Scientist: The target is an ABM domain-containing protein from leotiomyceta: MTNFHGISLHMTVYIDPTNLPAFWKAFKPVYEHVIAEPECTFFEVYQDPENPGTITWVENWSKPKEWLVEVQANKPYYKEYFAATVPLYLKPREVKVLDRVGAPYAAVKMENGGYNVCT

The starting nanobody, numbered sequentially along its chain, is: QWQLVESGGGLVQAGGSLRLSCTASGFTLSNNHVGWYRQTAGNEREWVAFINSRGRTNYADSVKGRFTISRDNAKNTVYLQMNSLKPEDTAVYYCATEDNSPWGLLLQELYWGQGTPVTVSS

Modelled complex:
């Protein structure tokens, strides 16, 4: 029986660079709530160096998509984030939902990678 | 309940114009962003134009200067004015908006219309 190894959400938003301060202001509180969730196992945010308003992040979850739909999506802390950020989009967001392959194809180096431990 | 209906597609000669309409029922489009997409056989849907809830617009490079997206909130309708049409614009055109449910906002579930075909003859 193939075991479930979690999923990964790959998110991209497109923001006018002049609105990035507003975006980060809204993003920080929801980010802090999400990384405090026991089921969130990884979170990292990336920025396109040639298009600074293009922000991509990865969220890994130990639960399946159905659980995110039924449980996580109903967390009230998303409401302020979406209210503040949806008006800032220059074009539609991109979302991919991927299955994690799991070991041995998951590795991180804590000391040189700059990662924080979340609990 | 939630429904999007596209209309205005048809056959047109290259260089011509069409105006597509996307009318919503069961919800208010003014609170949502709306995108136009197009799809040719065997390909993924391609984003074409976007209007956000504040009226800001953006376009794919292939249509900039030729297509204009606009909104009529009184009619709960978004339009795509397509000018200087080329045979390469031949596709089925869809509008889409985000489902405003918690899971639709979190995972970006889009509600799609049925599509309206556009054929541009050379």

Colleague: Every structure and every verdict on binding here comes from computation, not experiment.

Scientist: What happens with L105→M, in the binder's CDR3?

Colleague: L105 rests against target F82, and its backbone hydrogen-bonds to target R93. The change is predicted to be tolerated, without a gain, so the starting design remains our template. Methionine keeps both contacts, probably because it is similarly hydrophobic and the bond needs only the backbone.

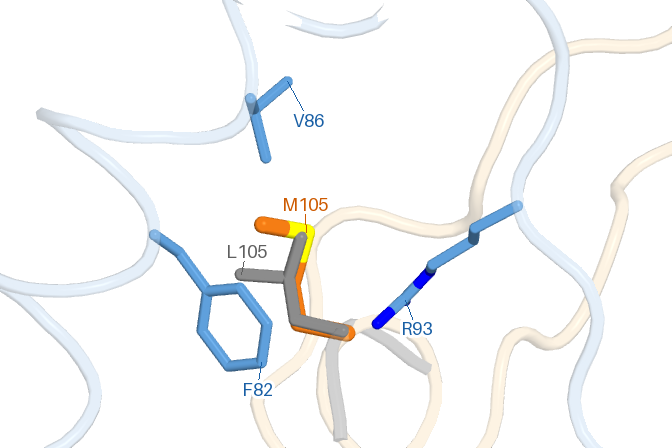
L105→M beside target F82, V86 and R93, with the old side chain gray, the new one orange and target residues blue. Only one of the repeated predictions is pictured each time, with dashes for its possible hydrogen bonds; a bond that most other predictions lack is treated as absent in the text.

Scientist: And a charge at that same spot, L105→R?

Colleague: It scores about level with the template, which stays. Arginine keeps both contacts, its long stem perhaps standing in for leucine. Elsewhere, binder N58 gains a hydrogen bond to the backbone of target L90, while binder R56 loses its salt bridge to target D16.

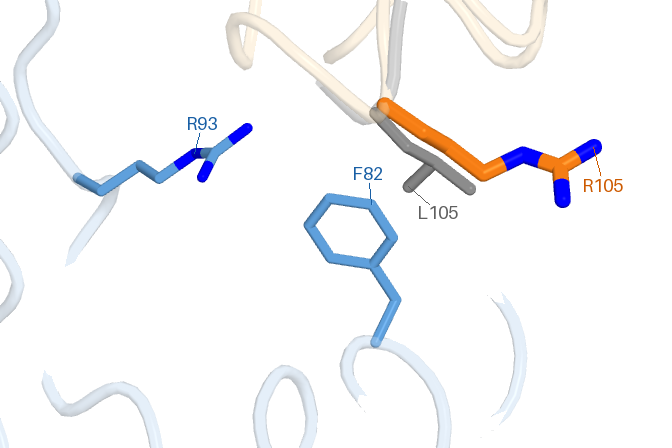
L105→R with target F82 and R93.

Scientist: In CDR2, N52 hydrogen-bonds to the backbone of target P87. What about N52→Y?

Colleague: That is predicted to weaken binding, so asparagine stays. The mutant cannot be placed reliably on the target, leaving its contacts unknown. A large ring may fit poorly so near the target's backbone.

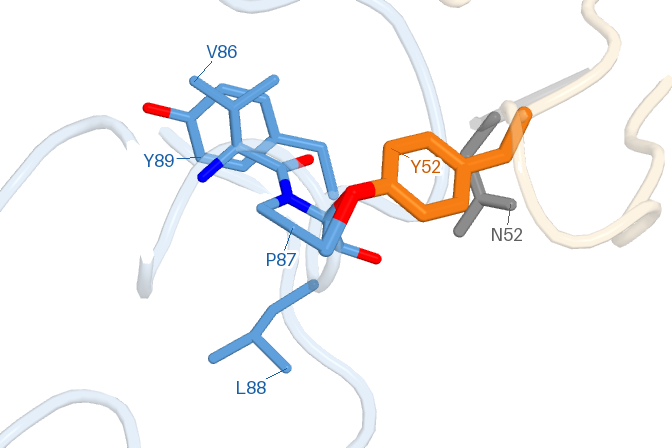
N52→Y with target V86, P87, L88 and Y89.

Scientist: How does H33→F/L106→M fare?

Colleague: H33, in CDR1, only grazes target V86 and Y89, while L106, in CDR3, lies against target Q72, A73 and Y78. The pair is predicted to be tolerated but is not kept. F33 reaches target P92, M106 loses Y78, and binder N58 bonds to the backbone of target L90. A gain and a loss might cancel, though neither change is isolated.

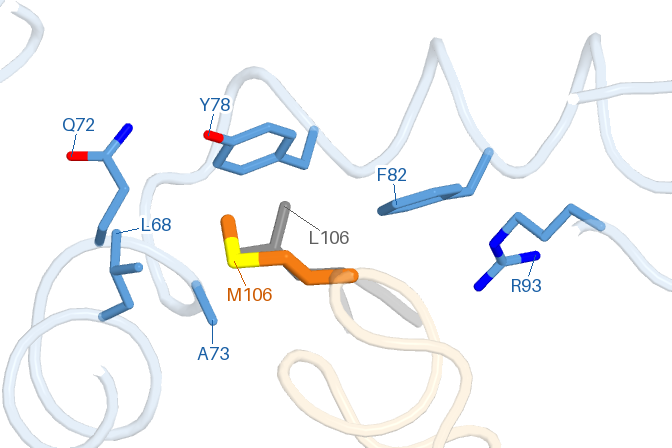
L106→M with target L68, Q72, A73, Y78, F82 and R93.

Scientist: What about N52→F/W103→F, replacing the partner of target P87 and a CDR3 tryptophan that leans on target V69?

Colleague: This is expected to be a weaker binder, and the template stands. No trustworthy binding arrangement emerges. The resemblance to N52→Y suggests trouble with a ring at 52, but W103→F may contribute.

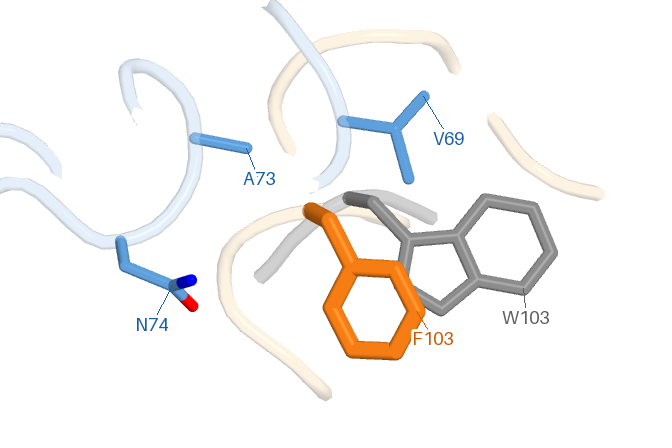
W103→F with target V69, A73 and N74.

Scientist: And F50→V/P102→S?

Colleague: F50, in CDR2, covers the target loop from Y89 to P92, and P102, in CDR3, touches target A73. The mutant scores below the template and is set aside. Its placement is too uncertain to read contacts from. Valine may cover too little of the loop, or serine may loosen CDR3.

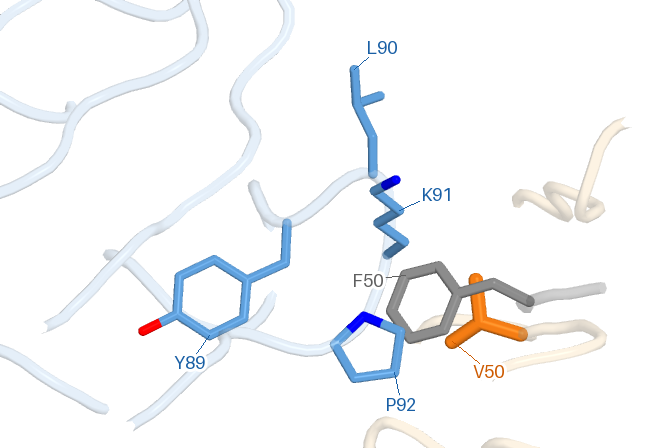
F50→V with target Y89, L90, K91 and P92.

Scientist: In CDR3, Q108 hydrogen-bonds to the backbone of target R93 and presses against R93 and V95. What does Q108→G do?

Colleague: It is predicted to boost binding greatly, and this mutant becomes the template. Glycine gives up the hydrogen bond and hardly meets either residue, so the contacts alone don't explain the gain. Perhaps a side chain here crowds the target, or glycine permits a backbone shape that seats CDR3 better.

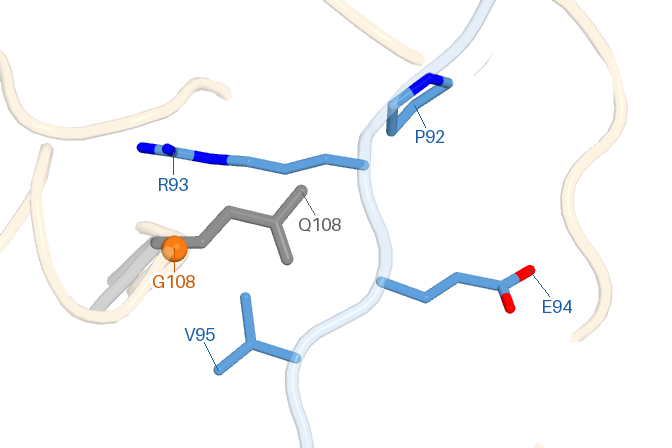
Q108→G with target P92, R93, E94 and V95.

Scientist: S53, in CDR2, has no consistent contact with the target. What about S53→V?

Colleague: Predicted binding is essentially unchanged, so serine stays. Valine just brushes target P87, probably too lightly to matter.

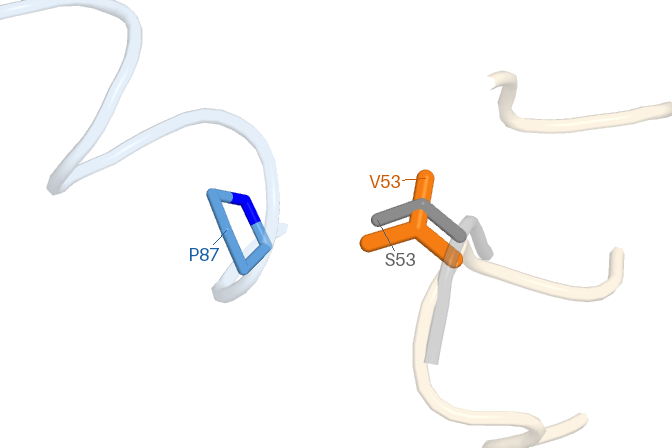
S53→V with target P87.

Scientist: Back at the tryptophan on target V69, how does W103→S do?

Colleague: It is predicted to be advantageous and joins G108 in the template. Serine still touches V69, so the contacts offer no clear explanation. This patch of target helix may simply accommodate a small side chain more comfortably than a bulky ring.

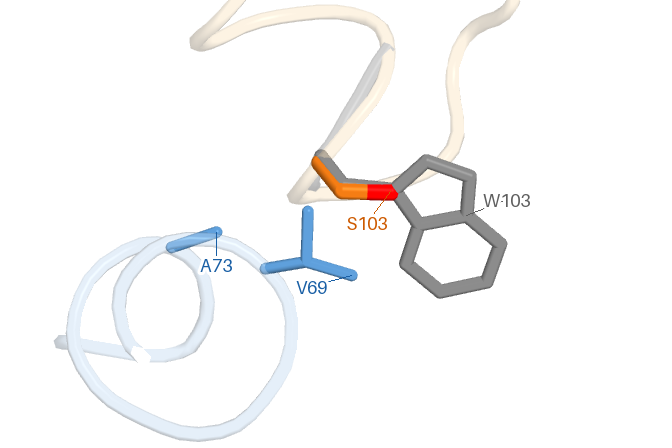
W103→S with target V69 and A73.

Scientist: Suppose that serine beside target V69 changes again, S103→R?

Colleague: That is predicted to diminish binding, so S103 is retained. Arginine also touches V69, and salt bridges form from binder E98 to target R93 and from binder E109 to target K65. They apparently fail to offset the cost of bulk or positive charge at 103.

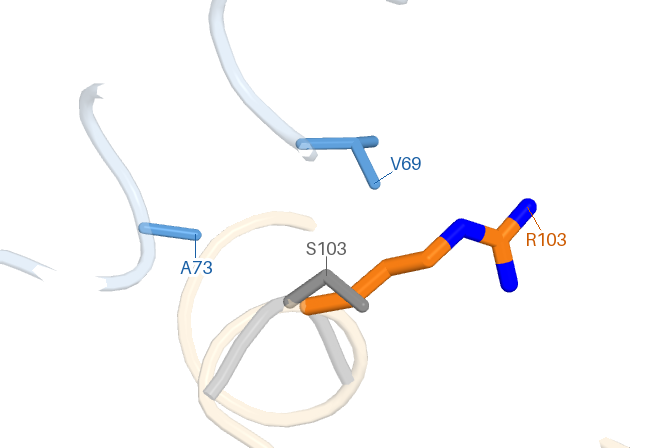
S103→R with target V69 and A73.

Scientist: What about F50→D, at the ring lying across target Y89 to P92?

Colleague: It is predicted to be severely damaging and is dropped. Aspartate only skims target K91 and P92, and binder R56 loses its bridge to target D16. A short, charged group probably cannot replace the broad nonpolar face that phenylalanine offers this loop.

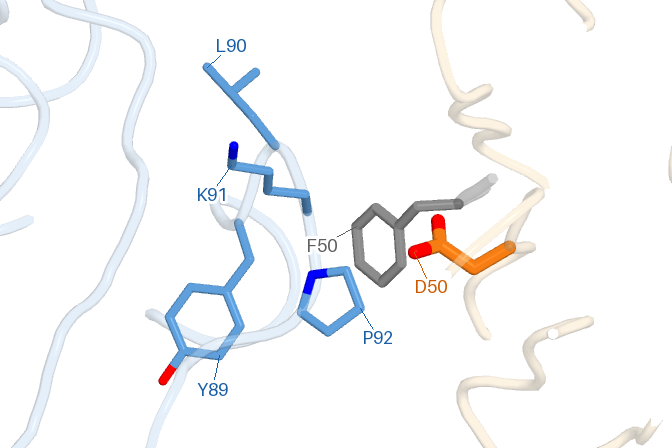
F50→D with target Y89, L90, K91 and P92.

Scientist: And N58→F/G104→Q?

Colleague: N58, in CDR2, lightly touches target L90 and K91, as G104, in CDR3, does target R93. The mutant scores far below the template, which stays. F58 settles against L90, and the Q104 backbone bonds to R93. Binder E98 and E109 gain bridges to target R93 and K65, while binder R56 loses its bridge to target D16. Added bulk or lost glycine flexibility might strain the fit, but the changes cannot be separated.

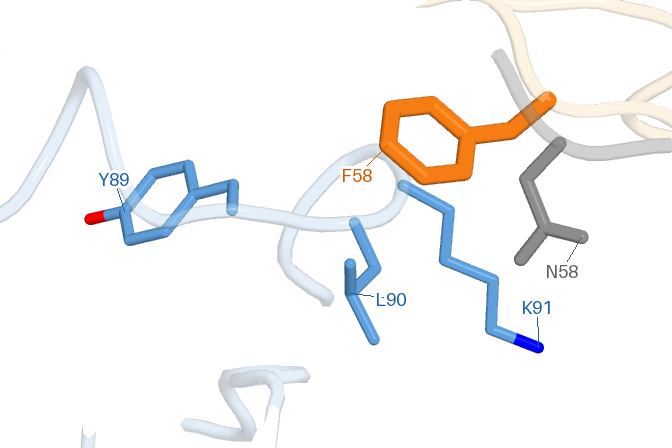
N58→F with target Y89, L90 and K91.

Scientist: Binder L105 still meets target F82 and R93. How does L105→R behave on the current template?

Colleague: Again it is predicted to be tolerated, and leucine stays. The F82 contact and the backbone bond to R93 both persist, suggesting that several long side chains can serve here.

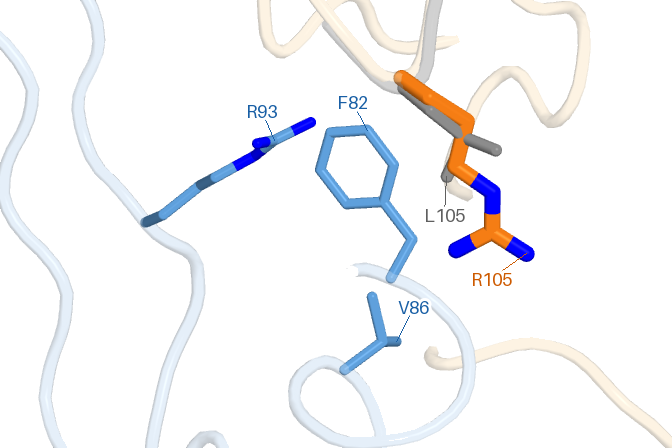
L105→R with target F82, V86 and R93.

Scientist: What about N52→T, at the asparagine bonded to target P87?

Colleague: It scores about the same as the template and is not adopted. Threonine makes no lasting contact, but binder R56 trades its bridge with target D16 for hydrogen bonds to the backbone of target P87 and Y89. Binder E109 also pairs with target K65. These shifts may compensate, with threonine fitting where the rings seemingly could not.

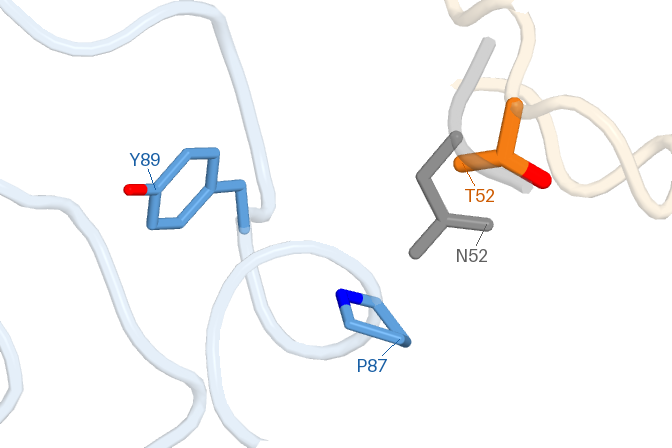
N52→T with target P87 and Y89.

Scientist: In CDR1, N31 has no regular target partner, while H33 now sits against target V86 and Y89. What does N31→S/H33→F do?

Colleague: It is predicted to strengthen binding, and both changes enter the template. S31 likewise lacks a partner, while F33 keeps V86 and Y89 and adds target P92. Binder W47 loses P92, and the backbone of binder G104 bonds to target R93. Phenylalanine plausibly suits this hydrophobic patch, but it cannot take sole credit: S31 arrives with it, and its pairing with L106→M on the starting design is neutral.

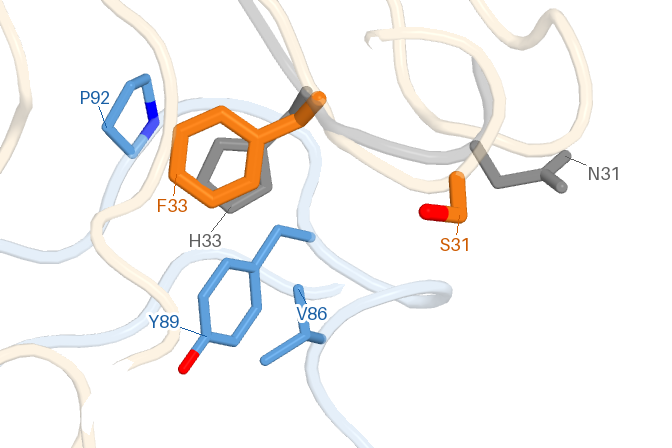
N31→S/H33→F with target V86, Y89 and P92.

Scientist: In CDR3, E98 now rests on target V86, and S103 on target V69. How about E98→K/S103→R?

Colleague: This is expected to be a much weaker binder, so neither change is kept. Both contacts survive, but R103 sits near the similarly charged target K65. Binder L107 shifts from target L9 to V69, and binder R54 leaves target P87, among other rearrangements. Repulsion is a plausible cause, and reversing the charge at 98 may add to it.

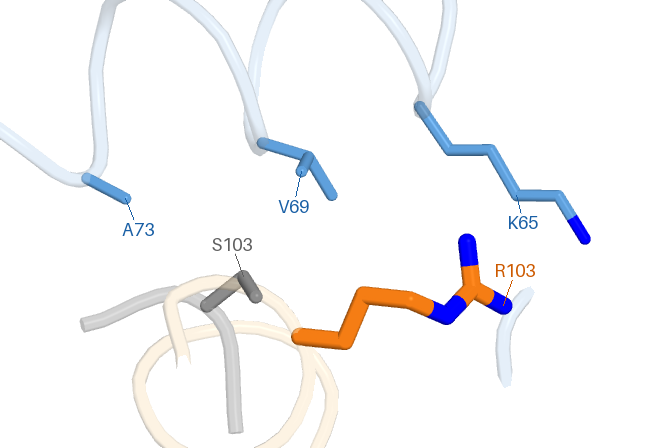
S103→R with target K65, V69 and A73.

Scientist: Binder G108 scarcely reaches target R93 and V95. What happens with G108→T?

Colleague: It is predicted to weaken binding sharply, so glycine stays. Threonine presses on both residues, and binder W47 regains target P92. However, binder F33, Y37 and N58 lose their packing against target V86, P92 and L90, respectively. As with glutamine, a side chain here may keep the rest of the binder from settling.

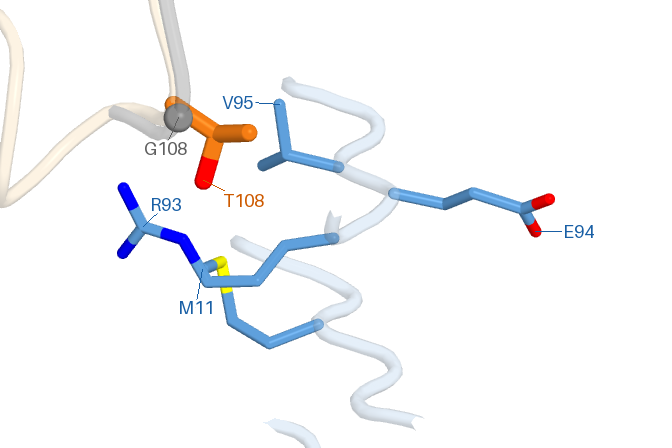
G108→T with target M11, R93, E94 and V95.

Scientist: And P102→G/L110→D, both in CDR3?

Colleague: P102 lies against target A73 and N74, and L110 against target P92. The pair is predicted to be highly damaging and is discarded. G102 merely grazes target K79, and D110 holds no stable contact. Binder F33, Y37 and S103 also lose contacts, although binder W47 and L106 gain some. Losing proline's rigidity or putting a charge by a nonpolar patch could each be responsible.

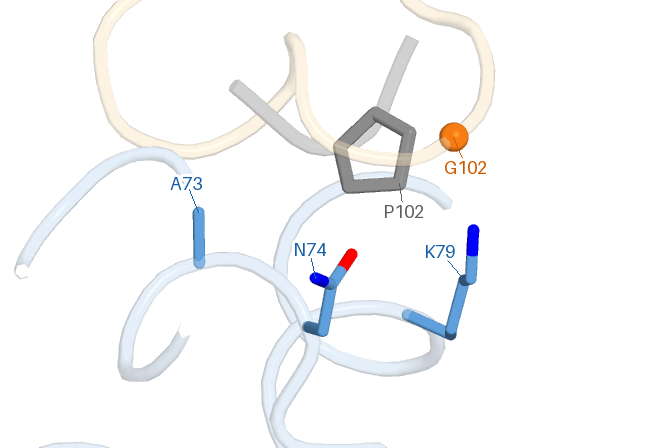
P102→G with target A73, N74 and K79.

Scientist: Which design comes out best overall?

Colleague: The template carrying N31→S/H33→F/W103→S/Q108→G, which has a confidently modelled interface and is expected to be a far stronger binder than the start: QWQLVESGGGLVQAGGSLRLSCTASGFTLSSNFVGWYRQTAGNEREWVAFINSRGRTNYADSVKGRFTISRDNAKNTVYLQMNSLKPEDTAVYYCATEDNSPSGLLLGELYWGQGTPVTVSS

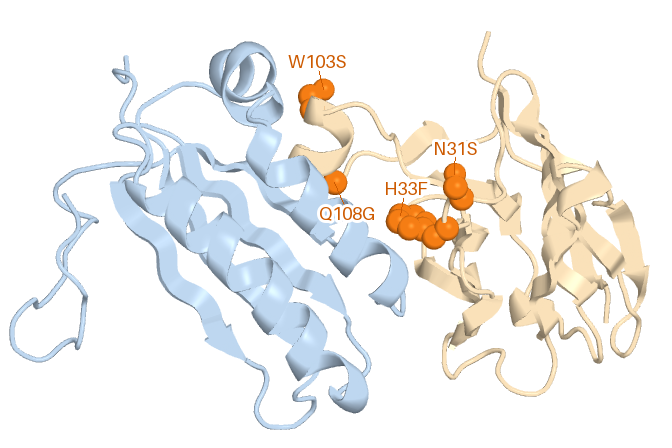
The whole final complex, with the target pale blue, the binder pale orange and side chains that differ from the start as orange spheres.

Scientist: So what does this target want from a binder?

Colleague: The predictions favor hydrophobic cover over target V86 to P92, supplied by binder F50 and F33 with Y37, W47 and L110. Compact polar residues at binder 52 and 58 bond to that stretch's backbone, and binder R56 pairs with target D16. In CDR3, P102, L105, L106 and L107 lie against the target's helices, while the backbone at 104 and 105 bonds to target R93. Position 105 accepts leucine, methionine or arginine.

They also favor small residues in the binder, above all glycine at 108, and serine at 103. They disfavor aspartate at 50, rings at 52 and arginine at 103. Paired changes suggest caution in replacing binder N58, E98, P102, G104 or L110. Extra contacts, even salt bridges, do not guarantee stronger predicted binding, and leaving CDR3 room to settle appears to matter more.